# Designing a nanobody against an archaeal sigma 54 modulation / S30EA ribosomal protein

The target is the sigma 54 modulation protein / S30EA ribosomal protein from Archaea, possibly a single domain of it.

Target sequence: MNVELVKFPEFDEVDEKLFESALSHFFKKVGEDAKLHLDLKQYKKGGLRIQHEVHGTLSIRGKKFFASNEDWILINTLQSVLDKLAKEVKKADSKKD

Starting nanobody sequence: QVQLVESGGGLVQPGGSLRLSCAASRSISGFLEMGWYRQAPGKERESVASHIRGESPTYADSVKGRFTISRDNAKNTVYLQMNSLKPEDTAVYYCTTFQLKEGPNSWGQGTQVTVSS

The two are predicted to dock like this:
């Protein structure tokens, strides 16, 4: 797998394992040749709560795919971005002549 | 950041074998993934072999049955055994690691493999 994470904090042990599993499954779906770039931005909204905005870029077979999501739970935000990217790859693959 | 140094590349005839080594500057037992990529002239870098912690190795379709990834945790070294080499295997081979808490992949400098008659 080829992954770049930008502005990510240190994960707690539970989130680390969950995200590692999510990455493993993602690359099995899209292919190990893919390059994944994830950029995180965190906002304080509603007092003490932190909103997570993740932007994902996937490069594979000369094509680029983009997805983003915002959520109050970092691991859910990450999983949603990965799922959106995998759907875009699948959609592009089924458009073959 | 972990430092990775590849070695074992060279010139070999079609049908020959090479064993690549990737020495890491620290323990490899904690890494999520260790893998091998290659880049031929004028082509994009492509995955060749991947070993994710707790899982069986995976391989590119073009090298399945010919290449084997393995590791020696005592030596902090990852290997790529390349058998039945073909001219299309000619490339610079890169070792890589990924662990979540360090962010981007770490990459070696690469080792040249040339398969030619």
């Amino acid at each position: 797998m080829n992954v770049e994470l930008v502005k990510f904090p240190e994960f707690d042990e539970v989130d680390e394992k969950l995200f590692e599993s999510a990455l493993s499954h993602f690359f099995k779906k899209v292919g190990e040749d893919a390059k994944l770039h994830l950029d995180l931005k965190q906002y304080k909204k509603g007092g003490l709560r932190i909103q997570h905005e993740v932007h994902g870029t996937l490069s594979i077979r000369g094509k680029k795919f983009f997805a983003s999501n915002e959520d109050w739970i970092l691991i859910n935000t990450l999983q949603s971005v990965l799922d959106k990217l995998a759907k875009e790859v699948k959609k592009a693959d089924s458009k073959k002549d | 950041q972990v430092q990775l140094v590849e070695s074992g590349g060279g010139l070999v005839q079609p049908g020959g074998s090479l064993r690549l080594s990737c020495a890491a500057s620290r323990s490899i037992s904690g890494f999520l993934e260790m893998g091998w990529y290659r880049q031929a002239p004028g082509k994009e870098r492509e995955s060749v072999a991947s070993h994710i912690r707790g899982e069986s190795p995976t391989y590119a379709d073009s090298v399945k049955g010919r290449f084997t990834i393995s590791r020696d945790n005592a030596k902090n070294t990852v290997y790529l055994q390349m058998n039945s080499l073909k001219p299309e295997d000619t490339a610079v081979y890169y070792c890589t690691t990924f662990q979540l808490k360090e962010g981007p992949n770490s990459w070696g400098q690469g080792t040249q493999v040339t398969v030619s008659s």

Every structure and every binding effect described here comes from a structure prediction model, not from a laboratory test.

## Trial 1: E33→V and P104→Q

Taken together, E33→V and P104→Q appear to favor binding strongly in the model, and both become part of the template. Residues are numbered sequentially along each chain.

The starting nanobody has no placement on the target that the model trusts, so there are no earlier contacts to compare. In the new complex, V33 in CDR1 rests against the target's M1, while Q104 in CDR3 only grazes the target's V3 and E4. A plausible reason is that an uncharged side chain suits the surface of M1 better than glutamate does. The two mutations arrive together, so neither can claim the gain.

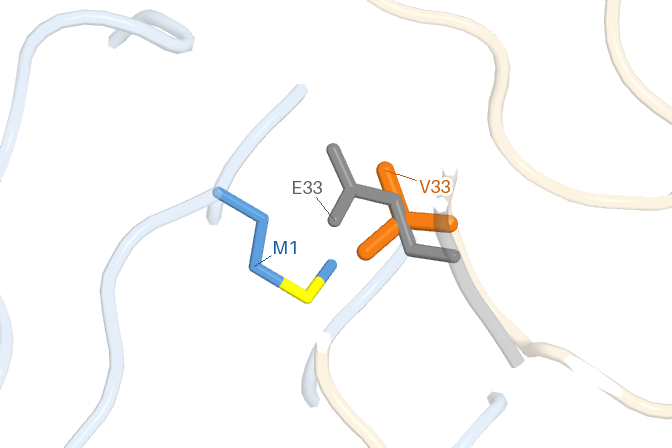
Close-up of E33→V beside target residue M1, with the old side chain in gray, the new one in orange and the target in blue. Throughout, dashed lines are the polar contacts of just the one model drawn; a bond that most other predictions lack is treated as absent in the text.

## Trial 2: G103→L

Our calculations indicate that G103→L is neutral toward complex formation with the target, so the template keeps G103.

G103 sits in CDR3, where its backbone hydrogen-bonds with the backbone of the target's L5. L103 keeps that pairing and adds side-chain contact with L5. Elsewhere, the binder's E55 and L100 pick up contacts with the target's K28 and E20, while F98 lets go of L5 and S47 loses a backbone hydrogen bond to D33. The likely reading is an even trade: new greasy contact at one point, lost contact at others.

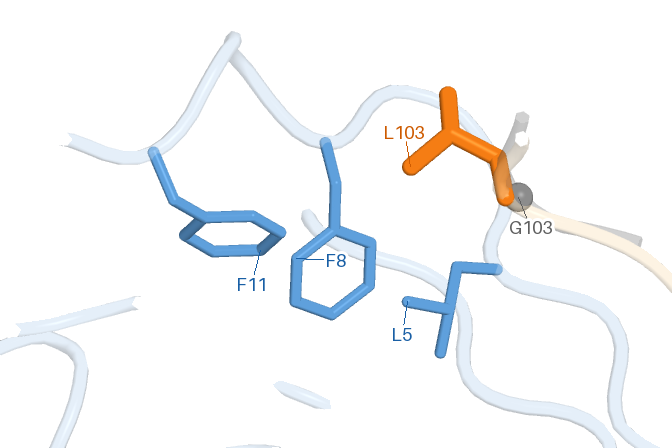
Close-up of G103→L with target residues L5, F8 and F11.

## Trial 3: R53→H and Q104→W

The R53→H, Q104→W variant shows much poorer predicted binding, and neither mutation is kept.

In the template, R53 in CDR2 forms a salt bridge with the target's E20, and Q104 in CDR3 lightly touches V3 and E4. With both residues changed, the model no longer settles on a trustworthy complex, so there are no new contacts to read. Histidine is shorter than arginine and mostly uncharged, so a weakened attraction to E20 may contribute. The pair leaves open how much of the loss belongs to the tryptophan.

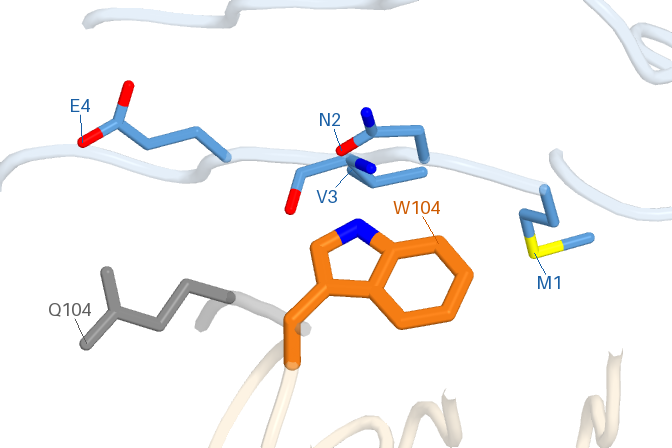
Close-up of Q104→W laid onto the earlier design's pose, with target residues M1, N2, V3 and E4.

## Trial 4: S50→H

Taken on its own, S50→H appears to disfavor binding, a plain predicted loss, and S50 stays in the template.

S50, in CDR2, hydrogen-bonds to the target's E32 and lies against it. H50 still touches E32, but its hydrogen bond now goes to the backbone of M1. Other binder residues gain: E55 hydrogen-bonds to S24, L100 reaches E20 and N105 meets N2. Those additions do not rescue the design. The inference is that the larger histidine ring fits less comfortably than the small serine in this spot beside E32.

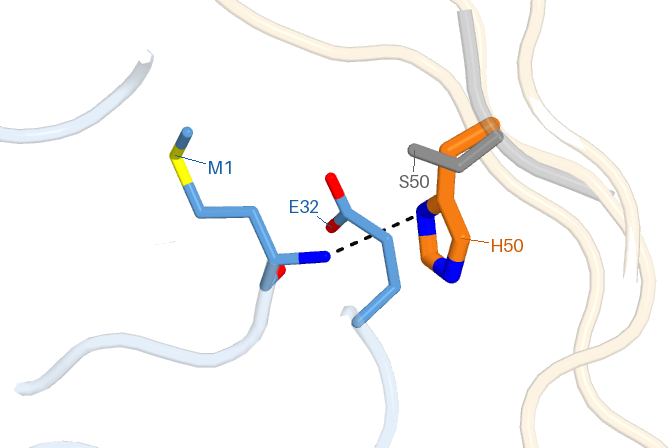
Close-up of S50→H with target residues M1 and E32.

## Trial 5: G103→S and Q104→P

Our calculations indicate that G103→S with Q104→P strongly disfavors complex formation with the target, so the template is unchanged.

In the template, the backbone of G103 pairs with that of the target's L5. In the variant this pairing is gone. S103 instead uses its side chain to hydrogen-bond to the L5 backbone, and it also touches the L5 side chain. P104 makes firmer contact with E4 than Q104 did, yet the binder's F98 loses L23. Proline stiffens a chain, which may disturb the CDR3 backbone here, though the paired serine cannot be ruled out as a cause.

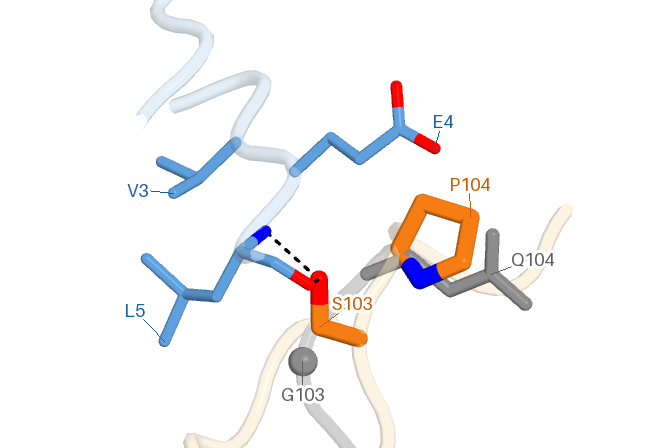
Close-up of G103→S and Q104→P with target residues V3, E4 and L5.

## Trial 6: L32→Y and I52→Y

The L32→Y, I52→Y variant shows essentially unchanged predicted binding, and the template retains L32 and I52.

L32 in CDR1 touches the target's M1 and E20. Y32 gives up M1 but reaches S24, with a hydrogen bond. I52 in CDR2 contacts M1 and S24; Y52 keeps both, extends to K28 and E32, and hydrogen-bonds to E32. The price is paid nearby, where S50 no longer rests on E32 and R53 loses its salt bridge with E20. The larger, more polar tyrosines probably gain about as much as they displace.

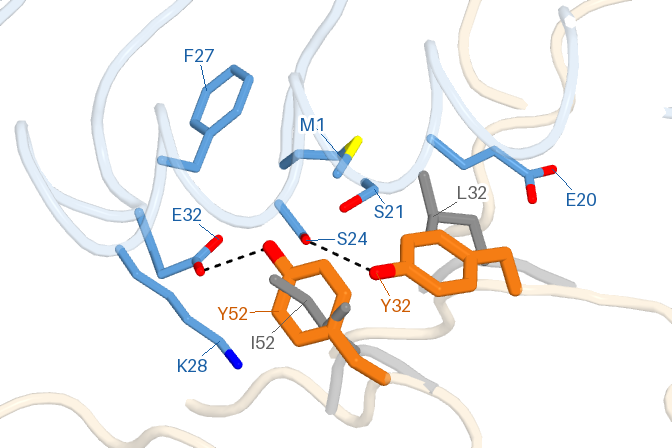
Close-up of L32→Y and I52→Y with target residues M1, E20, S21, S24, F27, K28 and E32.

## Trial 7: L100→M

Taken on its own, L100→M appears to be binding-neutral in the model, and L100 remains.

L100 in CDR3 lies among the target's L5, F11, E16 and F19. M100 keeps F11, E16 and F19, drops L5 and picks up E20. Leucine and methionine are both nonpolar and similar in bulk, which probably explains why the model sees little difference between them.

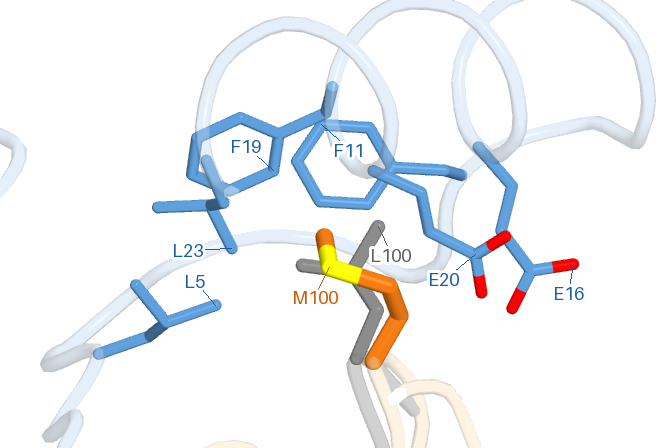
Close-up of L100→M with target residues L5, F11, E16, F19, E20 and L23.

## Trial 8: I52→Y and N105→P

Our calculations indicate that I52→Y with N105→P strongly disfavors complex formation with the target, and neither is carried forward.

Y52 again spreads over M1, S24, K28 and E32 and hydrogen-bonds to E32, as it does in trial 6 beside a different partner. The contrast lies in CDR3. The side chain of N105 hydrogen-bonds to the backbones of the target's M1 and V3, whereas P105 only brushes M1, N2 and V3. The whole nanobody also settles differently, and S47, S50 and F98 lose contacts with D33, E32 and L5 respectively. Proline's side chain cannot form asparagine's hydrogen bonds, which makes N105→P the likelier culprit, though not a proven one.

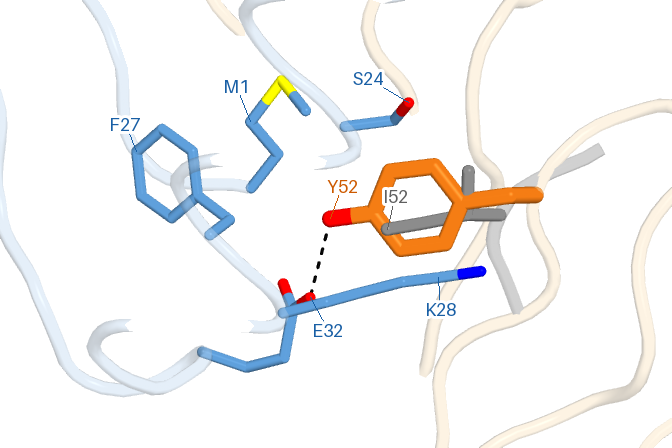
Close-up of I52→Y with target residues M1, S24, F27, K28 and E32.

## Trial 9: I52→P and F98→Y

The I52→P, F98→Y variant shows much poorer predicted binding, leaving the template as it was.

I52 rests on the target's M1 and S24, while P52 manages only a glancing touch on E32. In CDR3, F98 sits against V3, L5 and L23, and Y98 keeps V3 alone. Small gains by L32 at L23 and L100 at E20 do not compensate. Tyrosine's added hydroxyl may be unwelcome among these nonpolar residues, but lost contact at position 52 could matter just as much.

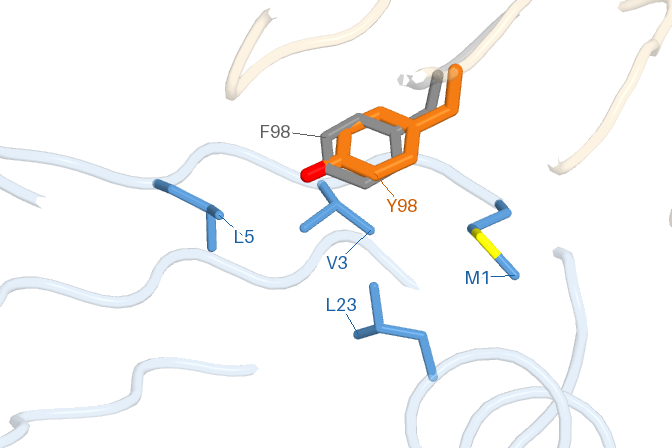
Close-up of F98→Y with target residues M1, V3, L5 and L23.

## Trial 10: F98→I

Taken on its own, F98→I appears to disfavor binding severely in the model, so F98 stays.

F98 reaches the target's V3, L5 and L23 from CDR3. With isoleucine there, the model cannot place the nanobody with any assurance, and no new contacts can be described. Isoleucine is also greasy, so hydrophobicity alone does not seem to be enough. The inference is that this patch needs the larger aromatic ring. As a single mutation, this trial ties the loss directly to position 98.

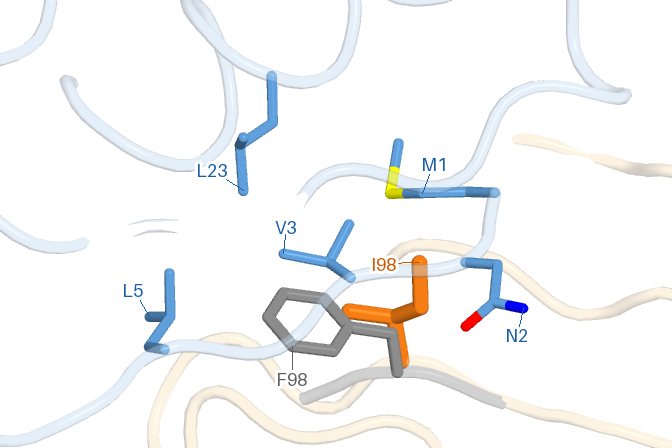
Close-up of F98→I laid onto the earlier design's pose, with target residues M1, N2, V3, L5 and L23.

## Trial 11: V33→H and Q99→A

Our calculations indicate that V33→H with Q99→A favors complex formation with the target, a plain improvement, and both mutations enter the template.

V33 touches M1 through nonpolar contact. H33 keeps that contact and adds a hydrogen bond to the M1 backbone, something valine's side chain cannot do and a likely contributor to the gain. Position 99 in CDR3 has no lasting contact with the target before or after, so the contacts give A99 no clear role. Nearby, L32 reaches L23, Q104 settles on E4 and N105 pairs with V3 backbone to backbone, while S47 leaves D33 and F98 leaves L5. The two mutations are not separated.

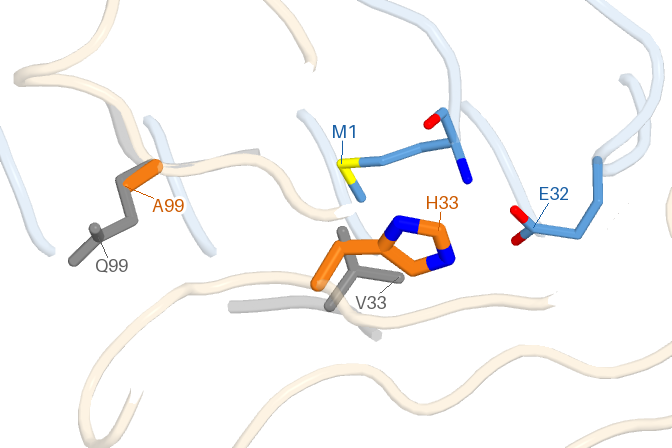
Close-up of V33→H and Q99→A with target residues M1 and E32.

## Trial 12: S50→K and Q104→I

The S50→K, Q104→I variant shows much poorer predicted binding, and the template keeps S50 and Q104.

On paper, K50 looks attractive: it exchanges serine's hydrogen bond to the target's E32 for a salt bridge and still lies against that residue. I104 touches E4 just as Q104 does. The only other recorded loss is F98's contact with M1. These contacts do not explain so large a drop, and the pairing hides which mutation is responsible. The lesson is modest: an opposite charge near E32 does not guarantee a better prediction.

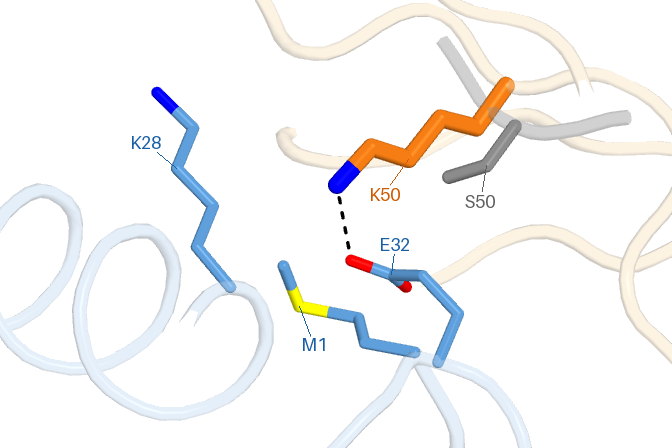
Close-up of S50→K with target residues M1, K28 and E32.

## Trial 13: G103→R and Q104→W

Taken together, G103→R and Q104→W appear to be binding-neutral in the model, and neither is adopted.

R103 preserves the backbone pairing with the target's L5. Its long side chain also hydrogen-bonds to the backbones of F8 and P9 and lies against F8. W104 rests on E4, as Q104 does. The extra contacts bring no predicted benefit, perhaps because holding a long, flexible arginine in place carries its own cost.

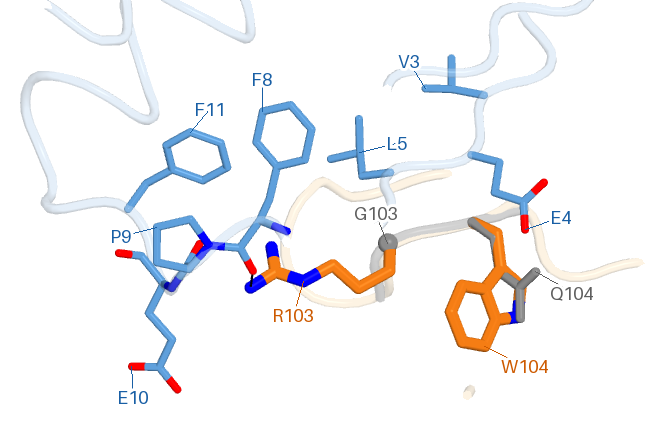
Close-up of G103→R and Q104→W with target residues V3, E4, L5, F8, P9, E10 and F11.

## Trial 14: L100→V

Our calculations indicate that L100→V favors complex formation with the target, a plain improvement, and V100 joins the template.

L100 contacts the target's L5, F11, E16 and F19. V100 releases L5 and keeps the rest. Around it, I52 and T58 gain contacts with E32, T58 through a hydrogen bond. Y37 loses a hydrogen bond to the E32 backbone, and S47 exchanges E32 contact and a backbone hydrogen bond to D33 for side-chain contact with D33. The smaller valine may simply fit better against F11 and F19. Because the mutation is made alone, the predicted gain belongs to it.

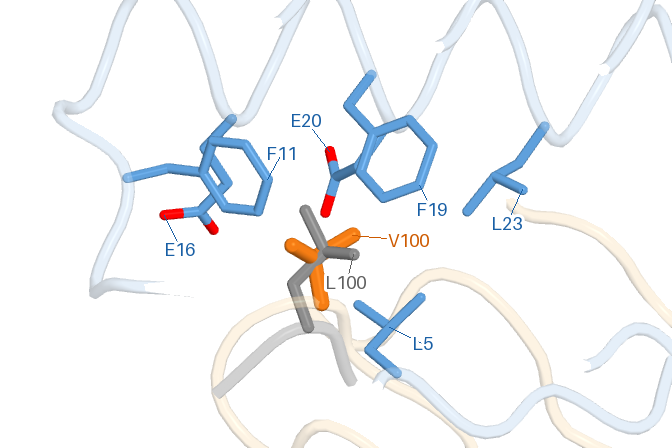
Close-up of L100→V with target residues L5, F11, E16, F19, E20 and L23.

## Trial 15: Q104→R

The Q104→R variant shows essentially unchanged predicted binding, so Q104 remains.

Q104 lies against the target's E4. R104 does the same and adds a salt bridge, an apparently sensible match of opposite charges. The model gives no clear credit for it. One possible reason is that charged groups must shed water to pair, which can cancel much of the benefit.

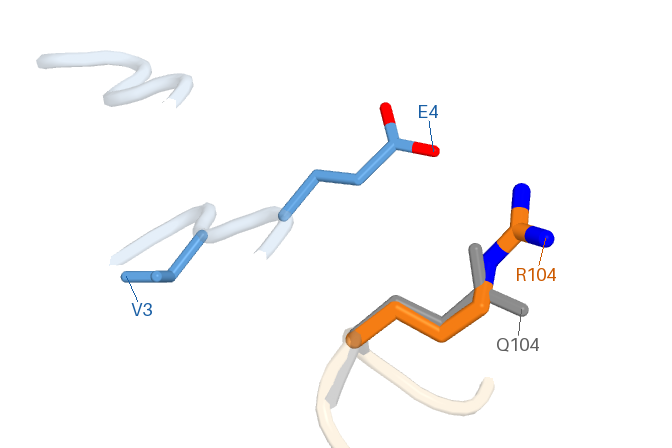
Close-up of Q104→R with target residues V3 and E4.

## Trial 16: S50→D and F98→L

Taken together, S50→D and F98→L appear to disfavor binding strongly in the model, and both are dropped.

D50 hydrogen-bonds to the M1 backbone, but it places a negative charge close to the target's E32, where S50 had made a hydrogen bond. L98 touches M1 and V3 but loses L23. V100 gains E20, without rescuing the design. Repulsion between D50 and E32 is a reasonable suspect, as is the loss of the aromatic ring at position 98; this pair cannot divide the blame.

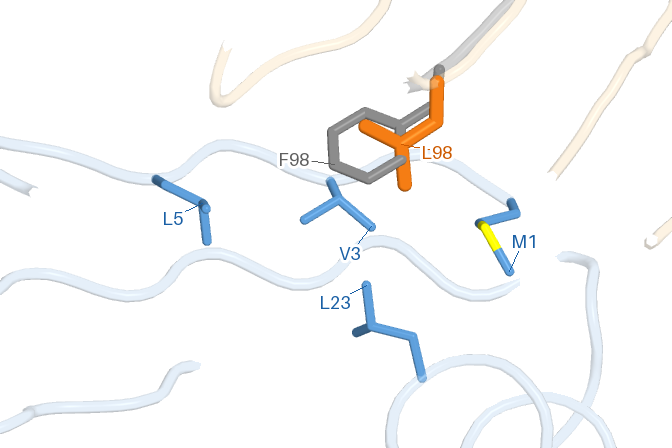
Close-up of F98→L with target residues M1, V3, L5 and L23.

## Trial 17: L32→I and H33→F

Our calculations indicate that L32→I with H33→F disfavors complex formation with the target, a plain loss, and the template keeps L32 and H33.

I32 still meets the target's M1 and E20 but no longer L23. F33 stays against M1, yet it lacks the hydrogen bond that H33 makes to the M1 backbone. Farther along, K101 leaves E16 while V100 gains E20. The missing polar interaction at position 33 is a likely contributor, with the change at position 32 remaining a possible partner in the loss.

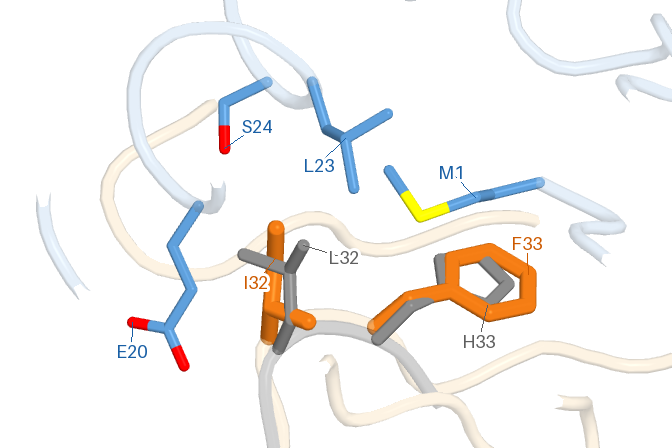
Close-up of L32→I and H33→F with target residues M1, E20, L23 and S24.

## Trial 18: V100→M and N105→M

The V100→M, N105→M variant shows much poorer predicted binding, and neither mutation is kept.

M100 touches more of the target than V100, adding L5 and E20 to F11, E16 and F19. M105 keeps contact with N2 and gains M1, but it loses N105's side-chain hydrogen bonds to the M1 and V3 backbones, along with the backbone pairing to V3. Methionine's nonpolar side chain cannot replace asparagine's hydrogen bonds, so position 105 is the likelier source of the loss, though the trial does not isolate it.

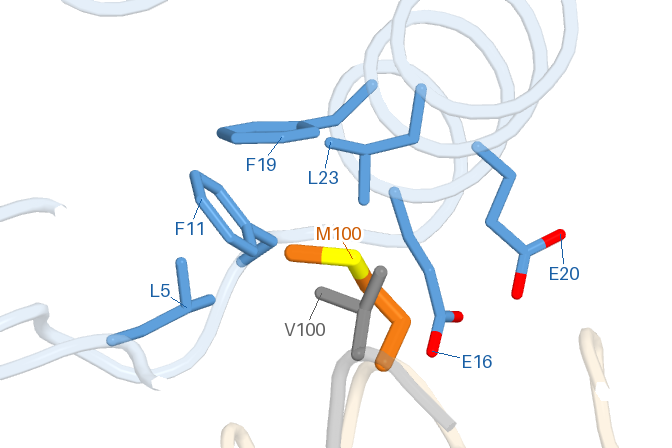
Close-up of V100→M with target residues L5, F11, E16, F19, E20 and L23.

## The best design

The best design is the template left by trial 14. Relative to the start it carries E33→H, Q99→A, L100→V and P104→Q, and its predicted binding is far better.

Final nanobody sequence: QVQLVESGGGLVQPGGSLRLSCAASRSISGFLHMGWYRQAPGKERESVASHIRGESPTYADSVKGRFTISRDNAKNTVYLQMNSLKPEDTAVYYCTTFAVKEGQNSWGQGTQVTVSS

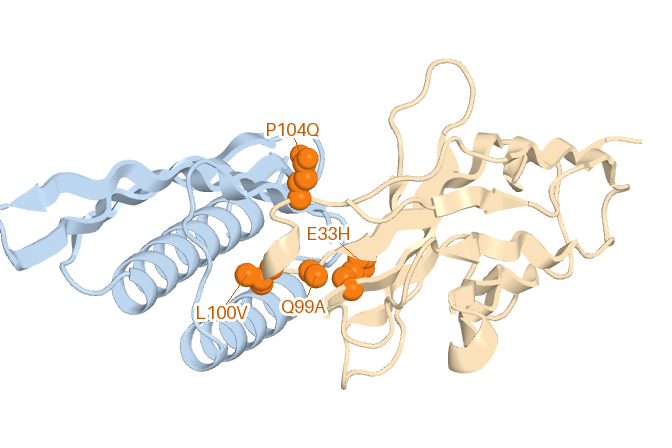
The whole final complex, with the target in pale blue, the binder in pale orange and the side chains that differ from the start shown as orange spheres.

## What this target wants from a binder

The predictions favor a CDR3 that combines an aromatic anchor, a compact nonpolar residue and an intact backbone. F98 is the clearest requirement: isoleucine fails there alone, and tyrosine and leucine fail in pairs. At position 100, valine is preferred over leucine against F11 and F19, and methionine offers no advantage over leucine.

Keep N105, whose hydrogen bonds hold the target's M1 and V3; both replacements coincide with large losses, though always beside another mutation. G103 tolerates leucine, and arginine in a pair, when its backbone pairing with L5 survives. Q104 gains nothing from arginine's added charge. Proline at 104 or 105 is best avoided, with the caution that neither was tested alone.

In CDR1, position 33 favors a side chain that can both touch M1 and hydrogen-bond to its backbone, as histidine does. L32 is a sound nonpolar partner for M1, E20 and L23.

In CDR2, a small polar serine at position 50 suits E32. Histidine is worse alone, and lysine and aspartate accompany larger losses in pairs. I52 is a safe choice, since tyrosine's extra contacts bring no clear gain. R53 can pair with E20, but trial 6 loses that salt bridge without a predicted penalty, so its importance remains uncertain.

Above all, the predictions do not reward contacts simply for being added. They favor keeping F98, N105 and S50 in place while adjusting the residues around them.